A single tryptophan sits in the BrnT family toxin, on a strand near the start of its chain. It belongs to a site where greasy strands are bordered by charged helices and loops, and our minibinder has 86 residues with which to engage that surface.

Target: MIIRRIIWLDNVVEKIHKKHGITTTEVEELFQNGPKIRRGPKGNFIRESLYYALGRTNSNRLLFTVFIHKRNSDALIITARQMDSKEKSIYLKL

Starting binder: MPVVIRADSDGPLLRLLQAAYYLIEAVLAGDFSAEELEEDVFDWLRYVEDAERSRRFTSPEERRELREVRRKEREFLRYVRRRRRR

Backbone model:
């Protein structure tokens, strides 16, 4: 999968910082560091799908992110947080 | 290159509706982390409600997508109620 750039909505930036202590920089690092990507369910929008990205920041924080992969290969970030133990187990098995 | 920049033509309101829709779909599908995503659904539905009260959904496309989000919201609320009753 090719990710051209990350799209940020203001409410997402505020939410992930306040609720999860995650910065936009950390999410961008996750995508630069070769994340493991899983497809979510098909949506009603025939051109786009929801995906999960699991990966590391430059400081080795383990992040779980949810994004929409847009037709132009932009990633619209929906949420981001640190992995829970179930997500860590999935990530580390690979 | 005649790249149609659909992500650039999707304004923040349409992207908000897409996010709400897809998060509900993920919870209903029972993907891993579905229970943690339920709180995200409530947050996104609040964002949609705030925009609706401010009458920000003005285009036919936004109104159409809002109707789809409202349909999925009803499915989500039924799902949450059934789960809590068990």
């Amino acid at each position: 999968m090719i990710i051209r750039r990350i799209i940020w909505l203001d409410n997402v930036v505020e939410k992930i910082h306040k609720k999860h202590g995650i910065t936009t920089t950390e999410v961008e690092e996750l995508f630069q560091n070769g994340p493991k990507i899983r497809r979510g369910p098909k949506g009603n929008f025939i051109r786009e799908s929801l995906y999960y990205a699991l990966g590391r920041t430059n400081s080795n924080r383990l992040l779980f992110t949810v994004f929409i992969h847009k037709r132009n290969s932009d990633a619209l970030i929906i949420t981001a947080r640190q992995m829970d133990s179930k997500e860590k187990s999935i990530y580390l098995k690979l | 290159m005649p790249v149609v920049i659909r992500a650039d033509s999707d304004g923040p309101l349409l992207r908000l509706l897409q996010a709400a829709y897809y998060l509900i779909e993920a919870v209903l599908a029972g993907d891993f982390s579905a229970e943690e995503l339920e709180e995200d659904v409530f947050d996104w539905l609040r964002y949609v409600e705030d925009a609706e009260r401010s009458r920000r959904f003005t285009s036919p496309e936004e109104r159409r997508e809002l109707r789809e989000v409202r349909r999925k919201e009803r499915e989500f609320l039924r799902y949450v109620r059934r789960r809590r009753r068990r």

The structures here are models, so every effect on binding is a prediction rather than a measurement. A script picks the swaps, and each candidate is built on the running best and compared with it.

## Candidate 1: R6W+A7S

In the binder's opening loop, Arg6 rests against target Arg71 and Ala7 grazes target Asn72. In the models, R6W+A7S appears to compromise binding.

Neither replacement finds a steady partner, and binder Tyr21 and Tyr22 lose their packing on target Phe45. Either swap could be responsible, and both are dropped.

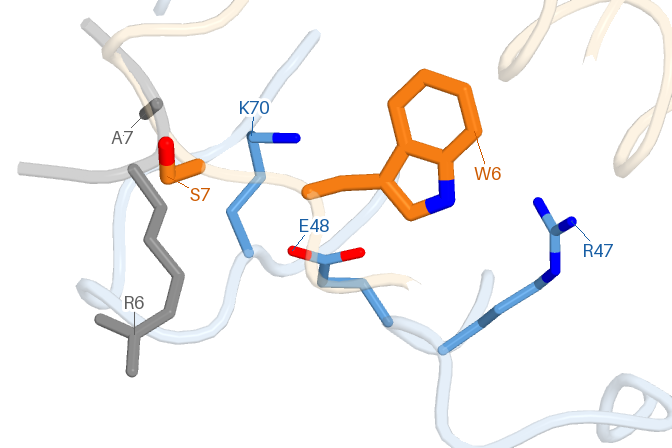
R6W+A7S near target Arg47, Glu48 and Lys70, with the old binder laid onto the new pose; old side chains are gray, new ones orange and target residues blue. Each close-up shows one of several predicted models, with close polar atoms joined by dashes; the discussion ignores those that don't recur across predictions.

## Candidate 2: Q18A+W44L

Gln18, on the binder's first helix, hydrogen-bonds to target Lys70. Trp44, on its second, covers target Leu9, Val12 and Ile78. Introduce Q18A+W44L and what you get is a predicted improvement in binding.

Ala18 only brushes target Ile68, and Leu44 does the same with target Val12 and Ile78. Lighter contact doesn't explain the gain, though smaller side chains may let the helices settle more comfortably. Both swaps carry forward.

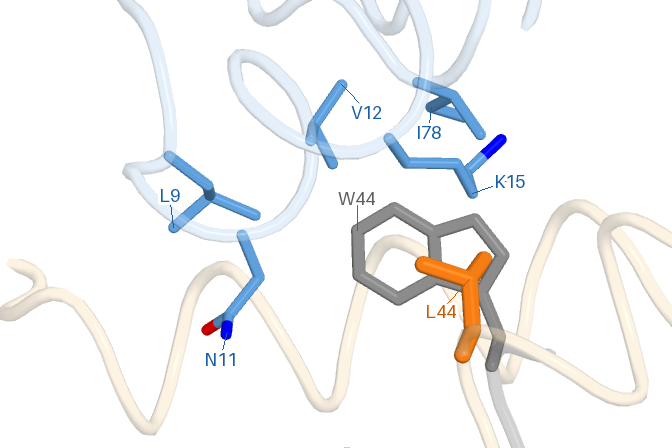
W44L beside target Leu9, Val12 and Ile78.

## Candidate 3: A19I

Ala19, on the binder's first helix, packs against target Ile78. Should A19I be made, recognition of the target is expected to deteriorate sharply.

The binder can no longer be placed with confidence. Alanine probably fills what little room there is, so a branched side chain would push the helix off the target's strand. Ala19 stays.

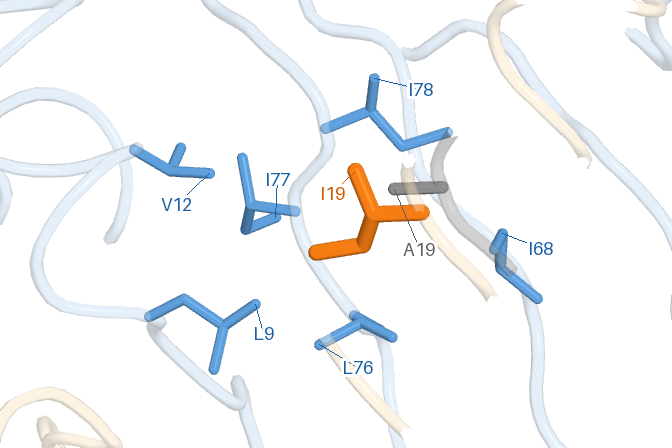
A19I among target Leu9, Ile68, Leu76 and Ile78.

## Candidate 4: A19L+Y22H+D40Y

Binder Ala19 meets target Ile78, while binder Tyr22 lies on target Leu50 and Ile68 and hydrogen-bonds to the backbone of target Glu48. Binder Asp40, on the second helix, forms a salt bridge with target Lys15 and a hydrogen bond with target Thr79. This mutant is classed as strongly affinity-reducing in the prediction.

No reliable pose emerges, and the trio is discarded. Crowding at position 19 could suffice, but losing the aspartate's charge or the tyrosine's reach may also matter.

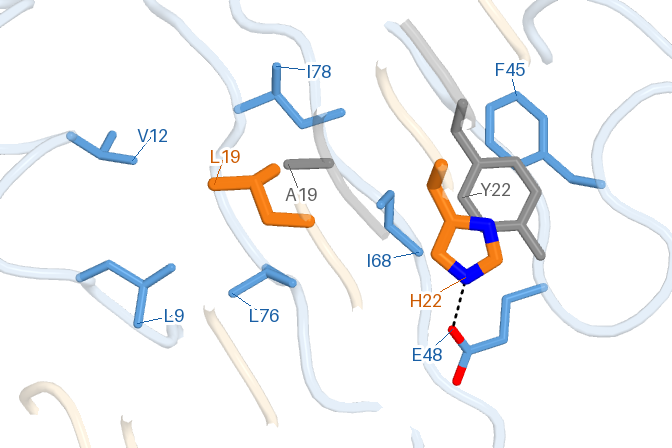
Y22H and A19L with target Phe45, Glu48, Ile68 and Ile78.

## Candidate 5: F32H+E36D

Phe32, in the loop after the binder's first helix, nestles against target Tyr52, Phe64 and Ile90. Binder Glu36 pairs with target Arg81. Swapped into the running best, F32H+E36D leaves modelled binding about the same.

His32 keeps both aromatic neighbors but loses Ile90. Asp36 preserves the salt bridge, though it sits near the like charge of target Asp84. Retaining a ring and an acid seems enough here. The running best stands.

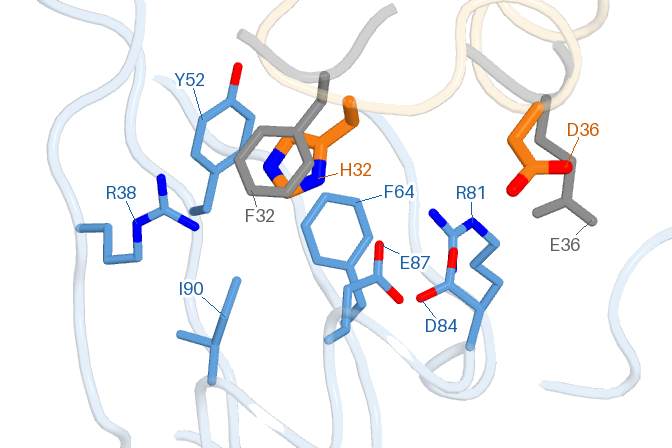
F32H and E36D near target Tyr52, Phe64, Arg81 and Ile90.

## Candidate 6: A19F+Y22F+L37F

Three binder residues become phenylalanine: Ala19 on target Ile78, Tyr22 on target Leu50 and Ile68, and Leu37, which just reaches target Val66. The predicted outcome is a large loss of affinity.

There is no trustworthy complex to inspect. Tyr22 gives up its hydrogen-bonding hydroxyl, but bulk at position 19 is again the simplest suspect. None of the swaps is kept.

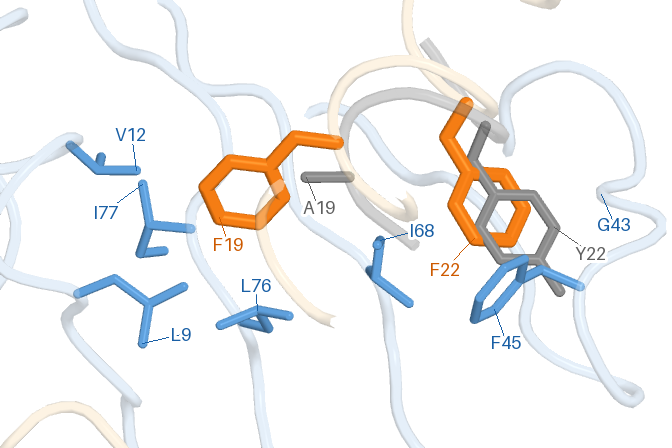
Y22F and A19F near target Phe45, Ile68 and Leu76.

## Candidate 7: R6L+A19F+Y47E

Binder Arg6 now skims target Arg71, Ala19 sits on target Ile78, and Tyr47, on the second helix, leans on target Asn11 and Lys15. As modelled, the combination appears to compromise binding severely.

The pose is again uncertain, so these swaps go too. Isoleucine, leucine and phenylalanine at position 19 have all given this result, which suggests a size limit and tells us little about the accompanying swaps.

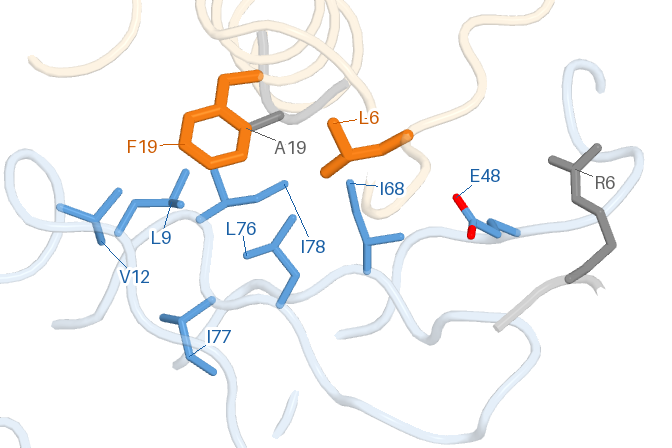
A19F and R6L with target Glu48, Ile68 and Ile78.

## Candidate 8: D8G+Y47D

Binder Asp8 lies in the opening loop near the like-charged target Asp74, and binder Tyr47 contacts target Asn11 and Lys15. Make both swaps and you get a decline in predicted binding.

Gly8 has no lasting contact, while Asp47 hydrogen-bonds to Asn11 but loses Lys15. A floppier loop or the missing ring could outweigh the relief from repulsion. The pair is set aside.

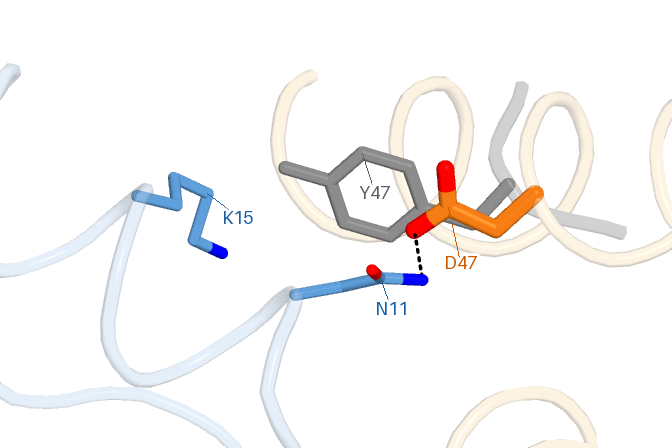
Y47D beside target Asn11 and Lys15.

## Candidate 9: P12F

Pro12, early in the binder's first helix, has only a glancing contact with target Leu9. Should it become phenylalanine, recognition is predicted to improve.

Phe12 packs on target Leu9 and Asn11, plausibly burying greasy surface that proline could not reach. The binder's N-terminal segment also engages, with Val3 packing on target Ile7 and making a backbone hydrogen bond to target Ile6. P12F joins the running best.

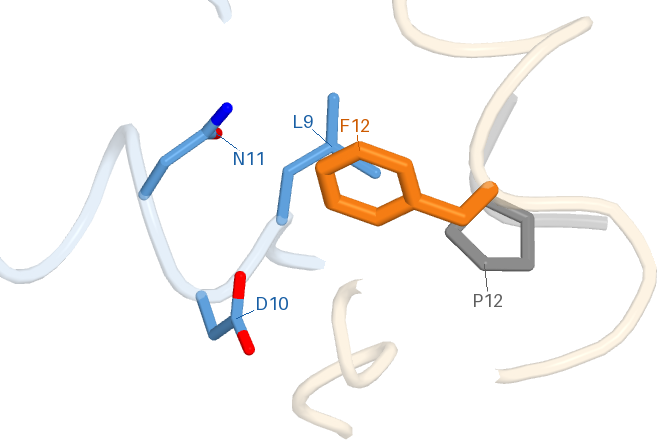
P12F next to target Leu9, Asp10 and Asn11.

## Candidate 10: D10Y

Asp10, at the start of the binder's first helix, has no steady partner on the target in the running best. The models class D10Y as strongly affinity-reducing.

Tyr10 finds no partner either, but binder Val3 loses its packing on target Ile7 and a backbone hydrogen bond to target Trp8. The damage may therefore be indirect, through a shifted N-terminal segment. This candidate is dropped.

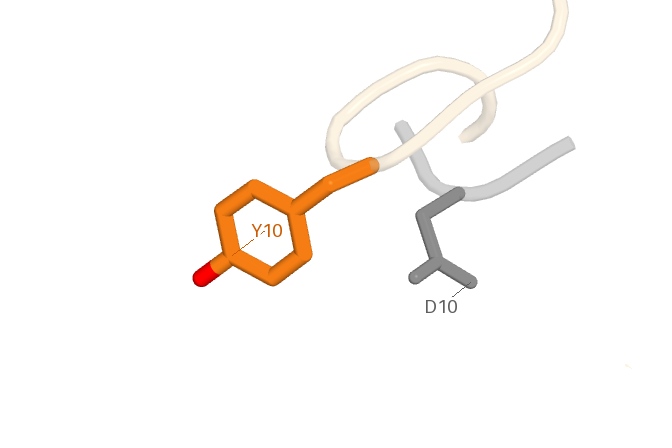
D10Y, with no target residue close enough to be drawn.

## Candidate 11: A7Y+Y21L+A26M

Binder Ala7 hydrogen-bonds through the backbone to target Asp10. On the first helix, Tyr21 brushes target Asn44, and Ala26 packs on target Pro41 and Leu50. Placed in the running best, these swaps make no real difference to computed binding.

Tyr7 keeps the backbone bond and Leu21 has no steady contact. Met26 extends to target Tyr52 and Val66, while binder Asp31 loses hold of Tyr52, so gains and losses may cancel. Nothing carries forward.

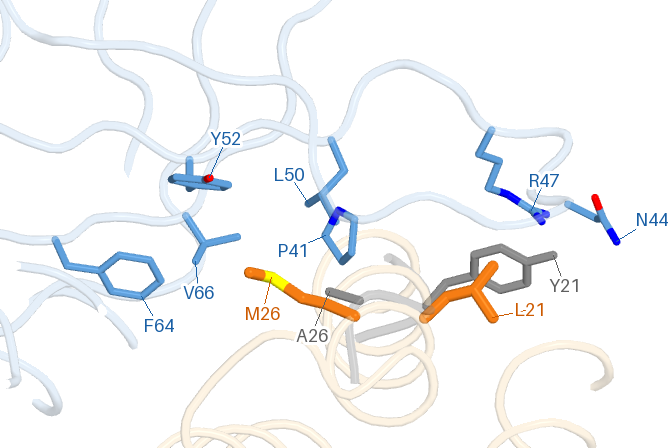
A26M and Y21L near target Pro41, Asn44, Leu50 and Tyr52.

## Candidate 12: Y22R+D31E+Y47D

Binder Tyr22 packs on target Phe45, Leu50 and Ile68. Binder Asp31, in the loop between helices, hydrogen-bonds to target Tyr52, and binder Tyr47 rests on target Asn11 and Lys15. For this trio, the forecast is a gain of affinity.

Arg22 lays its long stem across Leu50 and Ile68 and hydrogen-bonds to the backbone of target Glu48. Glu31 keeps the Tyr52 bond. Asp47 bonds to Asn11 and forms a salt bridge with Lys15, which it lacked in candidate 8. No swap can claim the credit alone, and all three are kept.

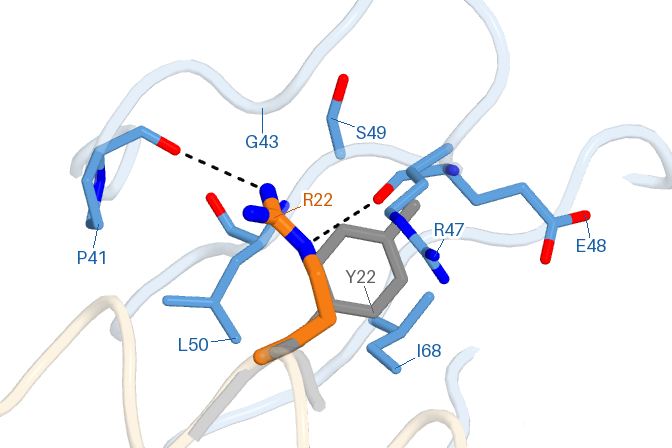
Y22R among target Arg47, Glu48, Leu50 and Ile68.

## Candidate 13: D10Y+F12W+A18L

Along the binder's first helix, Asp10 has no steady contact, Phe12 packs on target Leu9 and Asn11, and Ala18 grazes target Ile68. In the models, the three swaps together appear to boost binding.

Trp12 keeps that packing and adds hydrogen bonds to target Asp10 and Asn11; unlike phenylalanine, its ring carries a donor. Leu18 fills out against target Arg47 and Ile68. Tyr10, costly on its own earlier, still has no partner and may simply be tolerated in this setting. All three carry forward.

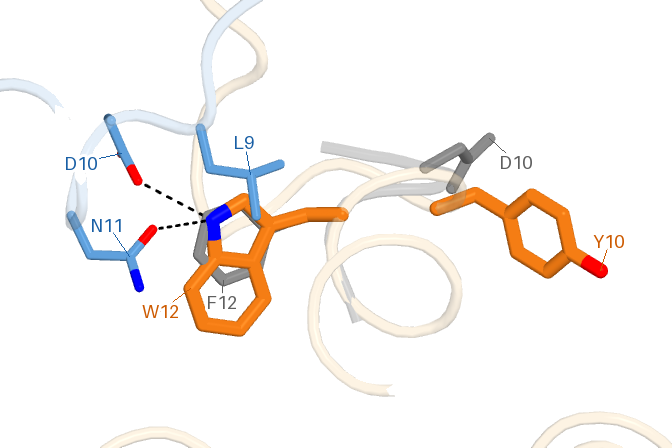
F12W and D10Y with target Leu9, Asp10 and Asn11.

## Candidate 14: A7P+L18A+E39D

Binder Ala7 makes its backbone bond to target Asp10, Leu18 packs on target Arg47 and Ile68, and Glu39, on the second helix, has no regular partner. Introduce these swaps and modelled binding declines.

Pro7 still touches Asp10, but the bond is gone, perhaps because proline has no backbone NH. Ala18 hardly reaches Ile68, and Asp39 only skims target Lys19. Either the lost bond or the lost packing could explain the result. The running best stands.

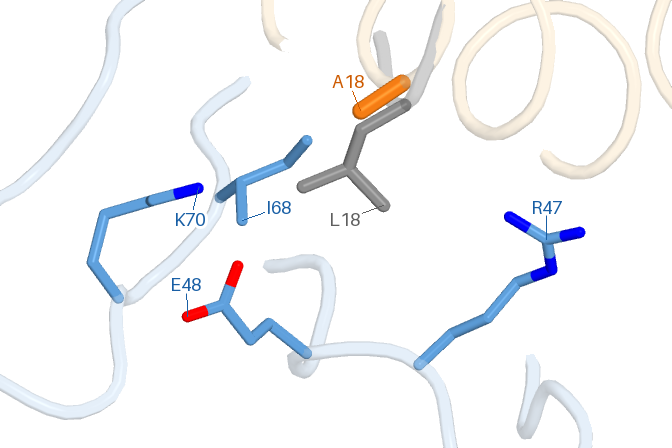
L18A near target Arg47, Glu48, Ile68 and Lys70.

## Candidate 15: R15S+E39D

Arg15, on the binder's first helix, packs on target Leu9 and Leu76, close to the like charge of target Lys70. Binder Glu39 is unengaged. Should both swaps be made, recognition is expected to continue essentially unaltered.

Ser15 retains only Leu9, and Asp39 grazes target Lys19. Less repulsion may offset less packing. Neither swap is adopted.

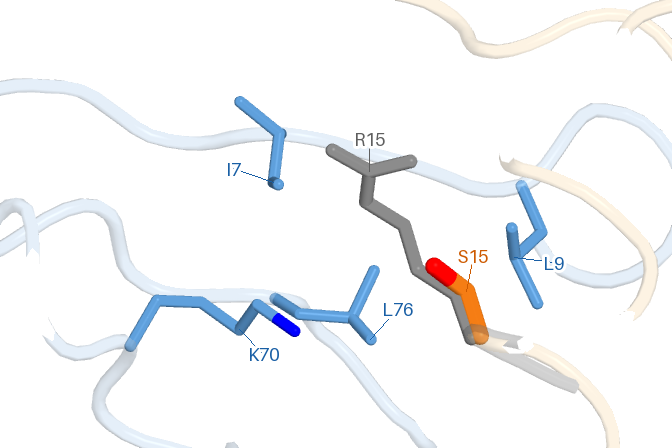
R15S beside target Ile7, Leu9, Lys70 and Leu76.

## Candidate 16: R15S+L18A+A34N

Binder Arg15 rests on target Leu9 and Leu76, and Leu18 on target Arg47 and Ile68, while Ala34, on the second helix, makes no steady contact. The prediction classes this mutant as strongly affinity-reducing.

Ser15 hydrogen-bonds to target Lys70, Ala18 brushes target Glu48, and Asn34 lightly meets target Arg81, Asp84 and Glu87. Binder Trp12 leaves Leu9 and loses both hydrogen bonds, moving to target Ile7 and Lys70. Trimming two neighboring side chains may let the helix slip, though Asn34 could contribute. The swaps are dropped.

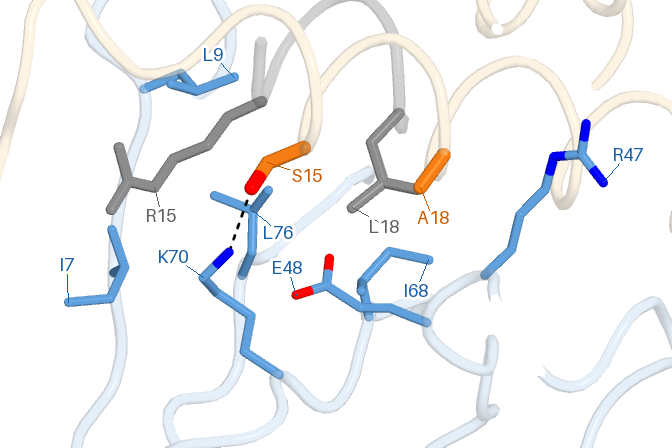
R15S and L18A among target Leu9, Arg47, Ile68 and Lys70.

## The design and its target

Candidate 13 is the overall best, with a confidently modelled interface and far better predicted binding than the start. Its net changes are D10Y+P12W+Q18L+Y22R+D31E+W44L+Y47D.

Final binder: MPVVIRADSYGWLLRLLLAAYRLIEAVLAGEFSAEELEEDVFDLLRDVEDAERSRRFTSPEERRELREVRRKEREFLRYVRRRRRR

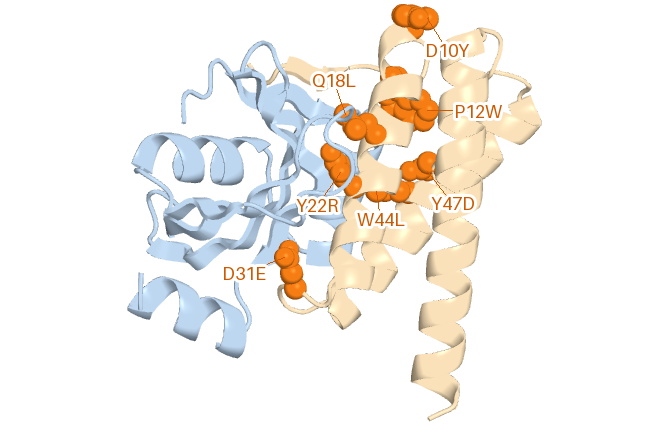
The whole final complex, with the target pale blue, the binder pale orange and side chains that differ from the start as orange spheres.

The predictions favor a first helix fitted closely to the target's greasy strands. On the binder, that means an aromatic at 12 over target Leu9, leucine at 18 against target Ile68, and a small alanine at 19 facing target Ile78. At 22, arginine suits a spot offering both packing and backbone hydrogen bonds. Binder Val3 and Ile5 extend the interface by pairing with the backbone around target Trp8.

Farther along, the models favor a ring at binder position 32 against target Tyr52 and Phe64, and acids at 36, 40 and 43 facing target Arg81, Lys15 and Lys19. Acids at 31 and 47 supply hydrogen bonds to target Tyr52 and Asn11. Above all, the predictions argue against bulk at 19, and they also counsel against shrinking 15 and 18 together or unsettling the N-terminal strand.